# Tuning a minibinder against a Caldilineaceae cyclase

The target is a cyclase from a Caldilineaceae bacterium, and the sequence here may be just one domain of it. The site combines its first strand with a largely hydrophobic helical stretch and the preceding loop.

Target sequence: MIYTHRFRVRAPLSAVADFHRQTASMGKITPPPILVRVHRAPAQVDSGEQMEFTMWMGPLPVRWVAQFEDVAEDSFVDRQVRGPFAQWVHRHTFVAVDEQITEVQDEVTVQLHEDSRWWQLVGFGMWMGLPVLFAYRAWRTRRLLVSTA

Starting binder, 66 residues: MKEELLKALGITKEEFDAVIERHKKFGGDKDIEKLMFELFEKYKNDPATIATMRFIVKLFLILTPQ

Folding the sequences together gives this model.
């Protein structure tokens, strides 16, 4: 399954990309009531580095290990190494619309676990919620970056 | 089979179409519609799983008014 999302923010590409490469930004753009507890992470996204965190969806903890890959000036990939999906590959791409406006492009490739009812339900719920998650992410990113103009 | 899914999830056809439209991704290998049917066929005789699916779908509709 593939889900795509695009939004524009009034900020230069370097500022938008730098914001998304800070691992601390994940908690800032994750919608309440989802709580992100980071166990280990680099300060910035870099190829081969891993981030381990728990997403608390109410009383439900979902442990996640992500690996960062193909980190470039205008893109990077985060891949699930361990977590609620059989496959999760999230490509982030930043495209300059002009010197003051950047388009954030997200592509998520997902496969659910096939042998676990529990993980299939968790995966179904998270997949169903992607539009809400990305809408919130776009709103917060715009608010947090608007002062850079 | 579609009517059975709608009854199990307690949603109308219009609500079902809304879920798909708000989530639909053109050109994908699978979409939310296919996933809902696959899970329903696999778990239609498991009331606890169906109730959980119903909760998830109804929550999505509440959170994504159009």
């Amino acid at each position: 399954m593939i889900y795509t999302h695009r939004f524009r923010v009034r900020a230069p590409l370097s500022a938008v990309a730098d914001f998304h490469r800070q691992t601390a930004s994940m908690g800032k753009i994750t919608p309440p009531p989802i709580l992100v507890r980071v166990h280990r992470a680099p300060a910035q996204v870099d190829s081969g580095e891993q981030m381990e965190f728990t997403m608390w969806m109410g009383p439900l903890p979902v442990r996640w290990v992500a690996q960062f890959e193909d980190v470039a000036e205008d893109s990077f990939v985060d891949r699930q190494v361990r977590g609620p999906f059989a496959q999760w590959v999230h490509r982030h791409t930043f495209v300059a619309v002009d010197e003051q406006i950047t388009e954030v492009q997200d592509e998520v490739t997902v496969q659910l676990h096939e042998d676990s009812r529990w993980w299939q339900l968790v995966g179904f719920g998270m997949w169903m919620g992607l539009p809400v998650l990305f809408a919130y992410r776009a709103w917060r990113t715009r608010r947090l970056l608007v002062s850079t103009a | 089979m579609k009517e059975e899914l709608l009854k199990a999830l307690g949603i109308t056809k219009e609500e079902f179409d809304a879920v798909i439209e708000r989530h639909k991704k053109f050109g994908g290998d699978k979409d939310i519609e296919k996933l809902m049917f696959e899970l329903f066929e696999k778990y239609k005789n498991d009331p606890a799983t169906i109730a959980t699916m119903r909760f998830i779908v109804k929550l999505f509709l509440i959170l994504t008014p159009q």

All structures and binding effects here are inferred by computation rather than observed. Each candidate is made from, and compared with, the baseline, meaning the best design so far. Every change is in the binder. Residues cited between 19 and 63 are the binder's, and all others are the target's.

## 1. p.Thr49Ala

Thr49, in binder helix 4, rests against target Arg117 and Leu121. With p.Thr49Ala in place, the target is predicted to be engaged better than by the baseline, and the change is kept.

Ala49 only grazes Leu121, but binder Tyr43 now reaches that leucine and Asp29 gains hydrogen bonds to the target's Ile2 backbone. Some packing on Phe124 and Met128 is lost. A smaller side chain may let the binder settle differently.

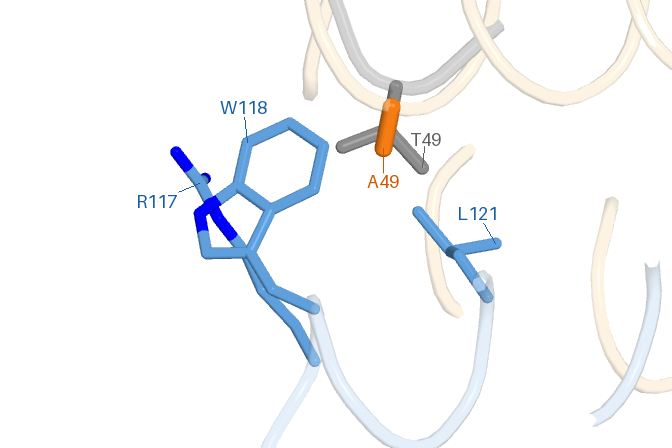
Close-up of p.Thr49Ala near target Arg117, Trp118 and Leu121, with the old side chain gray, the new one orange and target residues blue. These views use one predicted model apiece and draw its polar contacts as dashes; the text counts only contacts that most of the models share.

## 2. p.Ala49Ser

Binder Ala49 makes only glancing contact with target Leu121. Per the model, p.Ala49Ser probably leaves recognition of the target intact, and alanine stays.

Ser49 hydrogen-bonds to Arg117 without evident benefit. Being small and unbranched seems to matter more here than polarity.

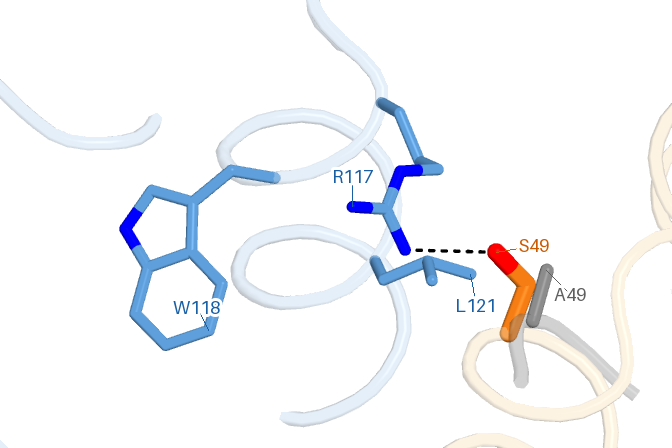
The p.Ala49Ser change beside target Arg117, Trp118 and Leu121.

## 3. p.Tyr43Met and p.Leu63Phe

Tyr43, in binder helix 3, lies against target Arg117 and Leu121 and hydrogen-bonds to Gln120, while Leu63 in helix 4 brushes Val132. If p.Tyr43Met and p.Leu63Phe are introduced, binding is expected to weaken greatly, so both are dropped.

The binder can no longer be placed reliably, leaving no contacts to interpret. Losing tyrosine's ring and hydroxyl is a plausible cause, but Phe63 could contribute.

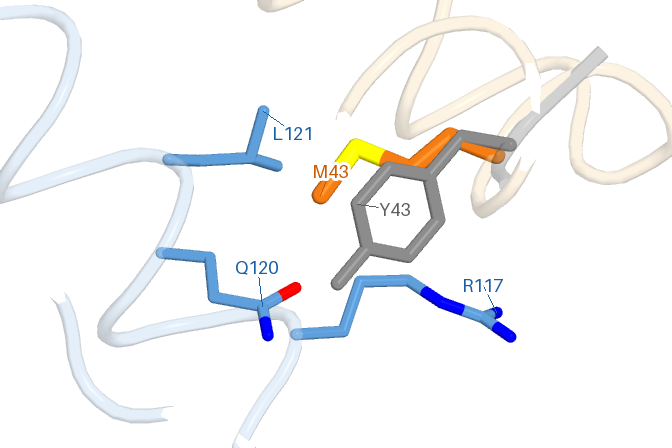
The p.Tyr43Met change beside target Arg117, Gln120 and Leu121.

## 4. p.Phe26Met and p.Glu33Lys

Phe26, in binder helix 2, touches target Pro131 and forms a backbone hydrogen bond with Tyr3. Glu33 in helix 3 has no lasting target contact. Set against the baseline, the variant with p.Phe26Met and p.Glu33Lys is judged better in predicted binding, and both changes carry forward.

Met26 keeps the same partners and Lys33 still has none, so contacts do not explain the gain. Methionine's flexibility or the charge reversal could be responsible.

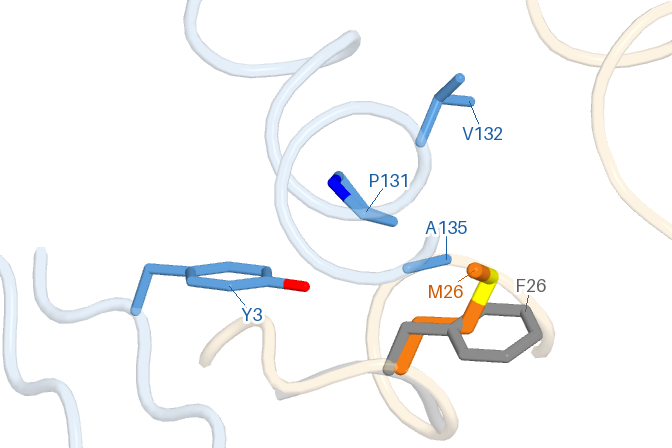
The p.Phe26Met change among target Tyr3, Pro131, Val132 and Ala135.

## 5. p.Met26Phe and p.Ala48Val

Binder Met26 contacts target Tyr3 and Pro131, and Ala48 in helix 4 sits against Trp118. I'd call p.Met26Phe with p.Ala48Val a loser for predicted binding, and the baseline stands.

Phe26 retains both partners, but Val48 loses Trp118, and binder Met53 leaves Leu121 as Val19 regains Met128. This fits a preference for Met26, although valine, a poorer helix former than alanine, may be the cause.

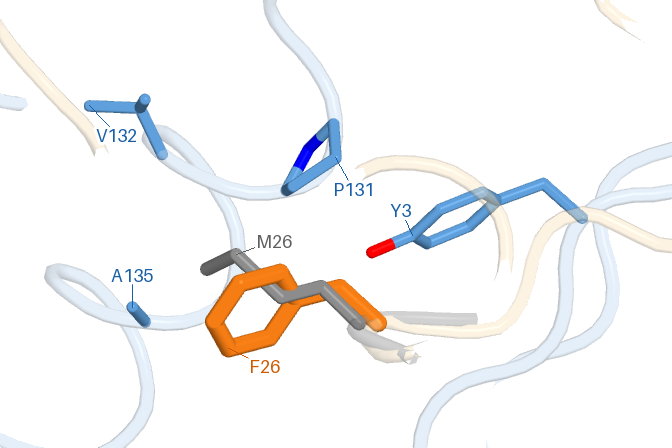
The p.Met26Phe change among target Tyr3, Pro131, Val132 and Ala135.

## 6. p.Asp46Glu

Asp46, in the binder loop before helix 4, forms a salt bridge with target Arg117. What p.Asp46Glu does, basically, is sharply reduce modelled binding, so aspartate stays.

Glu46 keeps the salt bridge, yet binder Ala48 comes off Trp118 and Met53 off Leu121. The extra methylene may displace the start of helix 4, which suggests that length matters as well as charge.

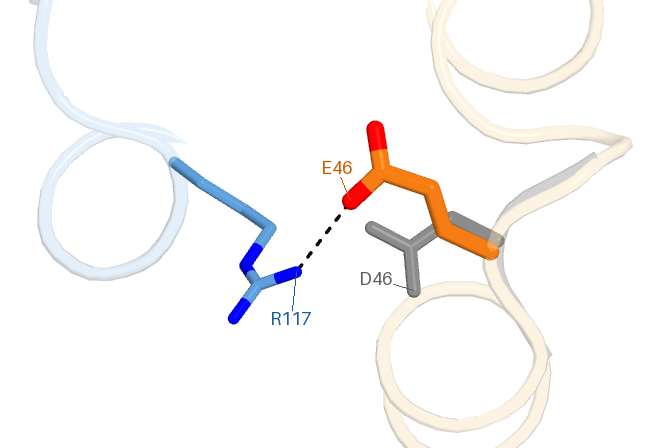
The p.Asp46Glu change beside target Arg117.

## 7. p.Asp31Ser

Asp31, in binder helix 3, has no persistent partner on the target. With p.Asp31Ser, the computed binding is better than the baseline's, and serine is adopted.

Ser31 just reaches target Met1, and binder Val57 packs on Phe124. However, main-chain hydrogen bonds from Gly27 to Thr4 and Asp29 to Ile2 disappear, as does Ala48's contact with Trp118. A small neutral residue may suit the greasy Met1 better than a carboxylate.

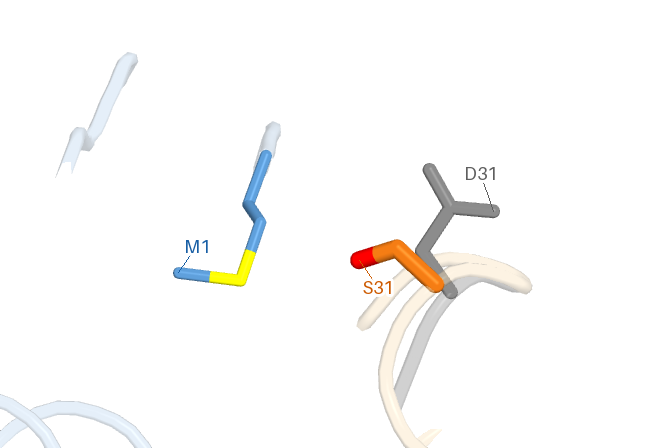
The p.Asp31Ser change beside target Met1.

## 8. p.Met26Gln and p.Leu39Pro

Binder Met26 meets target Tyr3 and Pro131, while Leu39 in helix 3 lies on Gln120 and Phe124. Per the model, p.Met26Gln with p.Leu39Pro probably impairs recognition severely, and neither is kept.

The binder shifts. Gln26 hydrogen-bonds to target His5 and touches Ala135, while Pro39 meets Phe124, Trp127 and Met128. Binder His23 abandons Trp127 and Met128 and hydrogen-bonds to Tyr3. Proline probably distorts helix 3, though its effect is not separated from glutamine's.

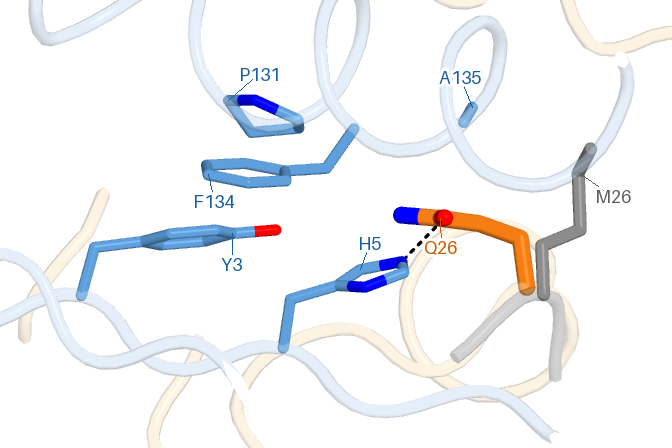
The p.Met26Gln change, with the old binder overlaid on the new pose, near target Tyr3, His5, Pro131, Phe134 and Ala135.

## 9. p.Asp29Leu and p.Met53Leu

Asp29, in a binder loop, touches target Met1 and hydrogen-bonds to the Ile2 backbone. Met53 in helix 4 skims Leu121 and Phe124. Introducing p.Asp29Leu and p.Met53Leu is predicted to weaken binding greatly, so the baseline holds.

Leu29 rests on Ile2 and Thr4, and Leu53 packs more fully on Leu121 and Phe124. Other hydrophobic contacts form too, although binder Val57 leaves Phe124. The added packing may not repay the lost hydrogen bond, but neither change is isolated.

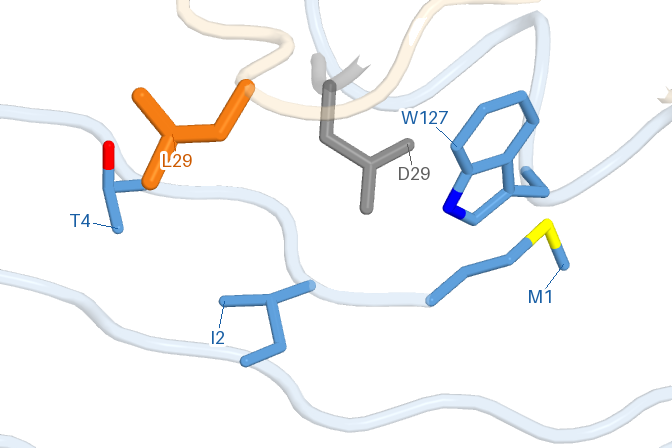
The p.Asp29Leu change among target Met1, Ile2, Thr4 and Trp127.

## 10. p.Leu35Ile and p.Tyr43Glu

In binder helix 3, Leu35 spans target Met1, Leu112 and Phe124, while Tyr43 engages Arg117, Gln120 and Leu121. The variant with p.Leu35Ile and p.Tyr43Glu is judged far worse than the baseline in modelled binding and is set aside.

Ile35 misses Leu112, and binder Val57 loses Phe124. Glu43 trades tyrosine's packing and hydrogen bond for a salt bridge with Arg117. Both candidates replacing Tyr43 fare badly, hinting that it matters, though each carries a second change.

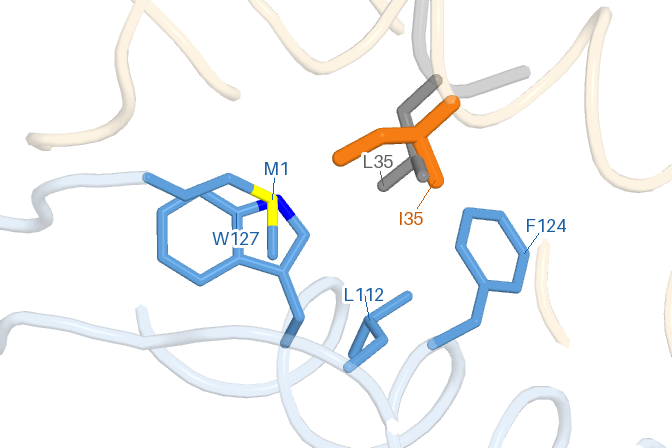
The p.Leu35Ile change among target Met1, Leu112, Phe124 and Trp127.

## 11. p.Phe60Trp

Phe60, in binder helix 4, leans on target Met128. I'd rate p.Phe60Trp a setback for predicted binding, and phenylalanine remains.

Trp60 keeps that contact and adds a hydrogen bond to the Met128 backbone, while packing grows around Arg117, Trp118 and Leu121. These contacts do not explain the decline, though the larger ring may fit awkwardly.

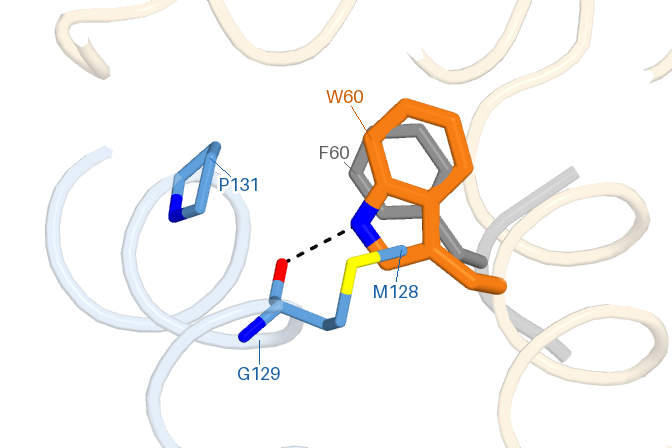
The p.Phe60Trp change beside target Met128, Gly129 and Pro131.

## 12. p.His23Met and p.Leu63Tyr

His23, in binder helix 2, nestles against target Trp127, Met128 and Pro131 and hydrogen-bonds to the Trp127 backbone. Leu63 grazes Val132. Together, p.His23Met and p.Leu63Tyr basically leave computed binding as it was, and neither is adopted.

Met23 gives up the hydrogen bond and Met128 but touches Tyr3, Trp127 and Pro131, while Tyr63 stays peripheral. Binder Asp29 recovers its main-chain bond with Ile2, so gains and losses may cancel.

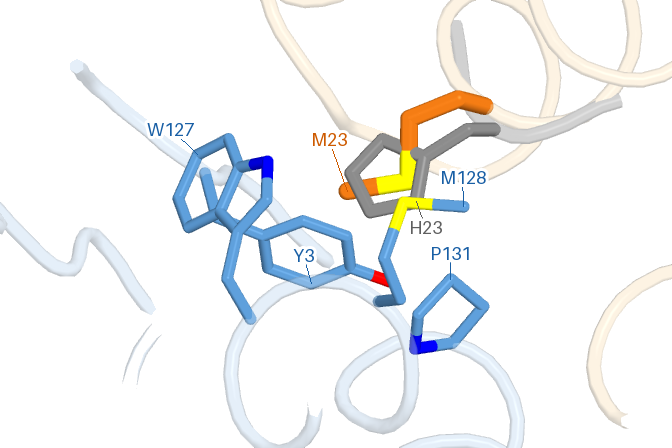
The p.His23Met change among target Tyr3, Trp127, Met128 and Pro131.

## 13. p.Ile32Thr and p.Met36Ile

In binder helix 3, Ile32 contacts target Met128 and Met36 contacts Phe124. With p.Ile32Thr and p.Met36Ile in place, the target is predicted to be engaged better, and this candidate becomes the baseline.

Both contacts survive, and Thr32 adds a hydrogen bond to Trp127. Binder Asp29 now packs on Trp127, Ser31 on Met1 and Met53 on Phe124. Threonine's mix of hydroxyl and methyl plausibly suits this spot, but the credit belongs to the pair.

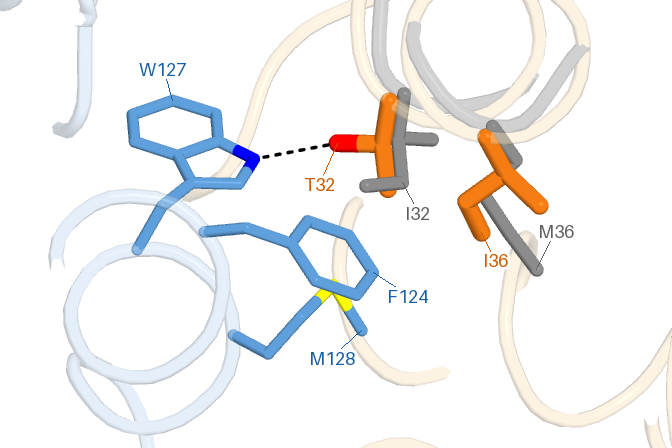
The p.Ile32Thr and p.Met36Ile changes beside target Phe124, Trp127 and Met128.

## 14. p.Asp29Tyr

Binder Asp29 now touches target Met1, Ile2 and Trp127 and hydrogen-bonds to the Ile2 backbone. The model indicates that p.Asp29Tyr probably impairs recognition greatly, so it is discarded.

Tyr29 lies along Ile2, Tyr3 and Thr4, losing Met1, Trp127 and the hydrogen bond, although binder Leu35 picks up Trp127. As with leucine, packing along the strand seems a poor substitute for a polar anchor.

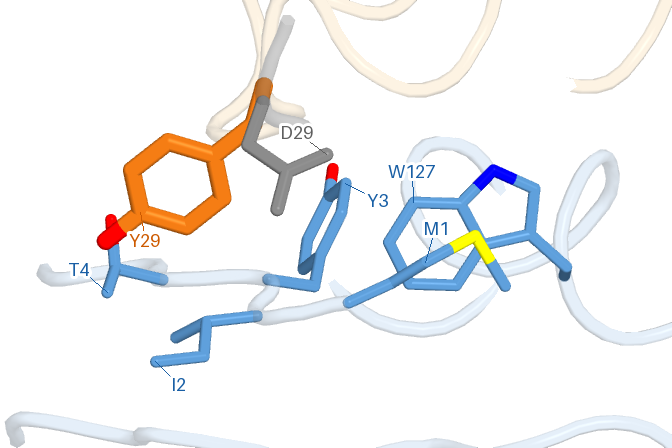
The p.Asp29Tyr change among target Met1, Ile2, Tyr3, Thr4 and Trp127.

## 15. p.Asp29Glu

Binder Asp29 again starts against target Met1, Ile2 and Trp127, bonded to the Ile2 backbone. If p.Asp29Glu is introduced, binding is expected to weaken, and aspartate is retained.

Glu29 preserves that bond and adds a main-chain one, but loses Trp127, while binder Ser31 slips off Met1. Keeping the carboxylate may explain why it costs less than tyrosine, yet the shorter acid appears to fit best.

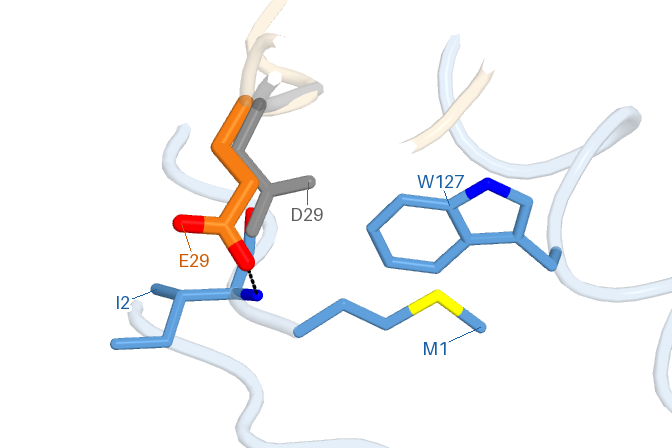
The p.Asp29Glu change beside target Met1, Ile2 and Trp127.

## 16. p.Gly28Ser and p.Ala48Glu

Gly28, in a binder loop, lightly touches target Ile2, Tyr3 and Trp127, while Ala48 has no stable contact. The variant with p.Gly28Ser and p.Ala48Glu is judged about equivalent in predicted binding, leaving the baseline unchanged.

Ser28 packs on Tyr3 and Trp127, Glu48 forms a salt bridge with Arg117, and more backbone hydrogen bonds appear. Binder Asp29 loses Trp127, which may offset these gains.

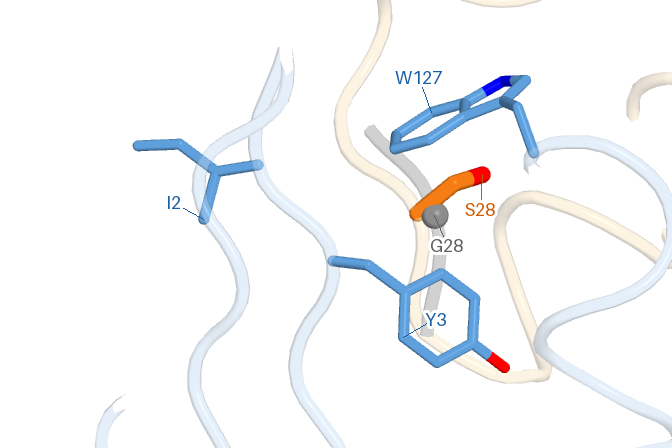
The p.Gly28Ser change beside target Ile2, Tyr3 and Trp127.

## 17. p.Thr52Ile

Thr52, in binder helix 4, sits against target Leu121. I'd call p.Thr52Ile neutral for modelled binding, and threonine stays.

Ile52 touches the same leucine, suggesting that either branched side chain covers it adequately.

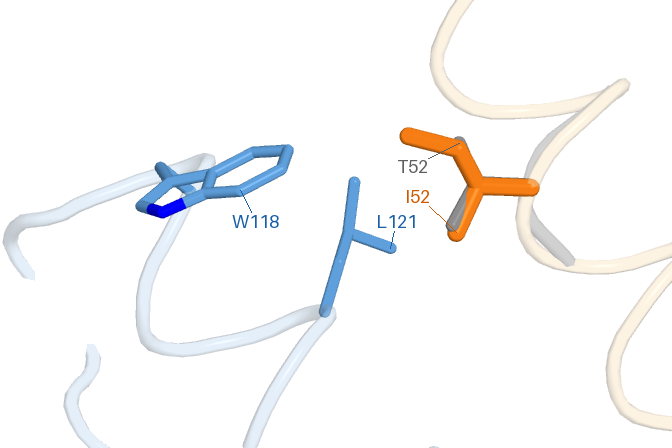
The p.Thr52Ile change beside target Trp118 and Leu121.

## What this target wants

The best design is candidate 13, carrying p.Phe26Met, p.Asp31Ser, p.Ile32Thr, p.Glu33Lys, p.Met36Ile and p.Thr49Ala. Its predicted binding is far better than the starting design's, and its interface is modelled with confidence.

Final sequence: MKEELLKALGITKEEFDAVIERHKKMGGDKSTKKLIFELFEKYKNDPAAIATMRFIVKLFLILTPQ

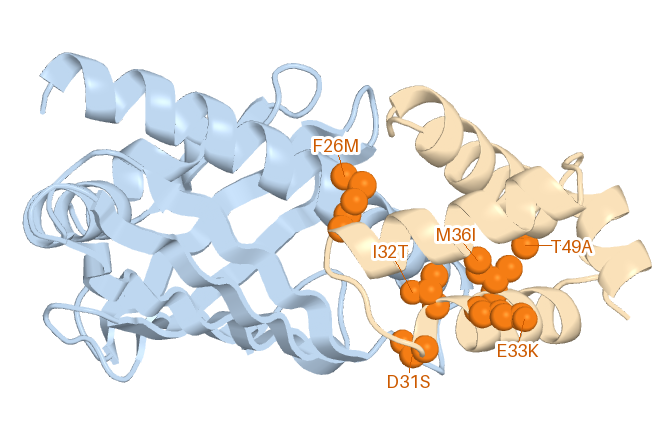
The final complex, with the target pale blue, the binder pale orange and side chains that differ from the start as orange spheres.

The predictions favor a hydrophobic center, with binder Leu35, Ile36, Leu39, Met53, Ile56 and Val57 around target Phe124, and Phe60 on Met128. At one edge, they favor Asp46 opposite target Arg117, with Tyr43 and Lys42 hydrogen-bonding to Gln120 and a small alanine or serine at 49.

At the other edge, binder Met26, Gly27 and the short, acidic Asp29 hydrogen-bond to the target's first strand, beside a small neutral Ser31. His23 and Thr32 hydrogen-bond to target Trp127, although methionine at 23 is tolerated in the pair tested.

The predictions argue against longer acids at 29 or 46, bulky residues at 29 and tryptophan at 60. Less certainly, they argue against replacing Tyr43 or putting proline in helix 3. They favor side chains of the right size and shape over simply adding contacts.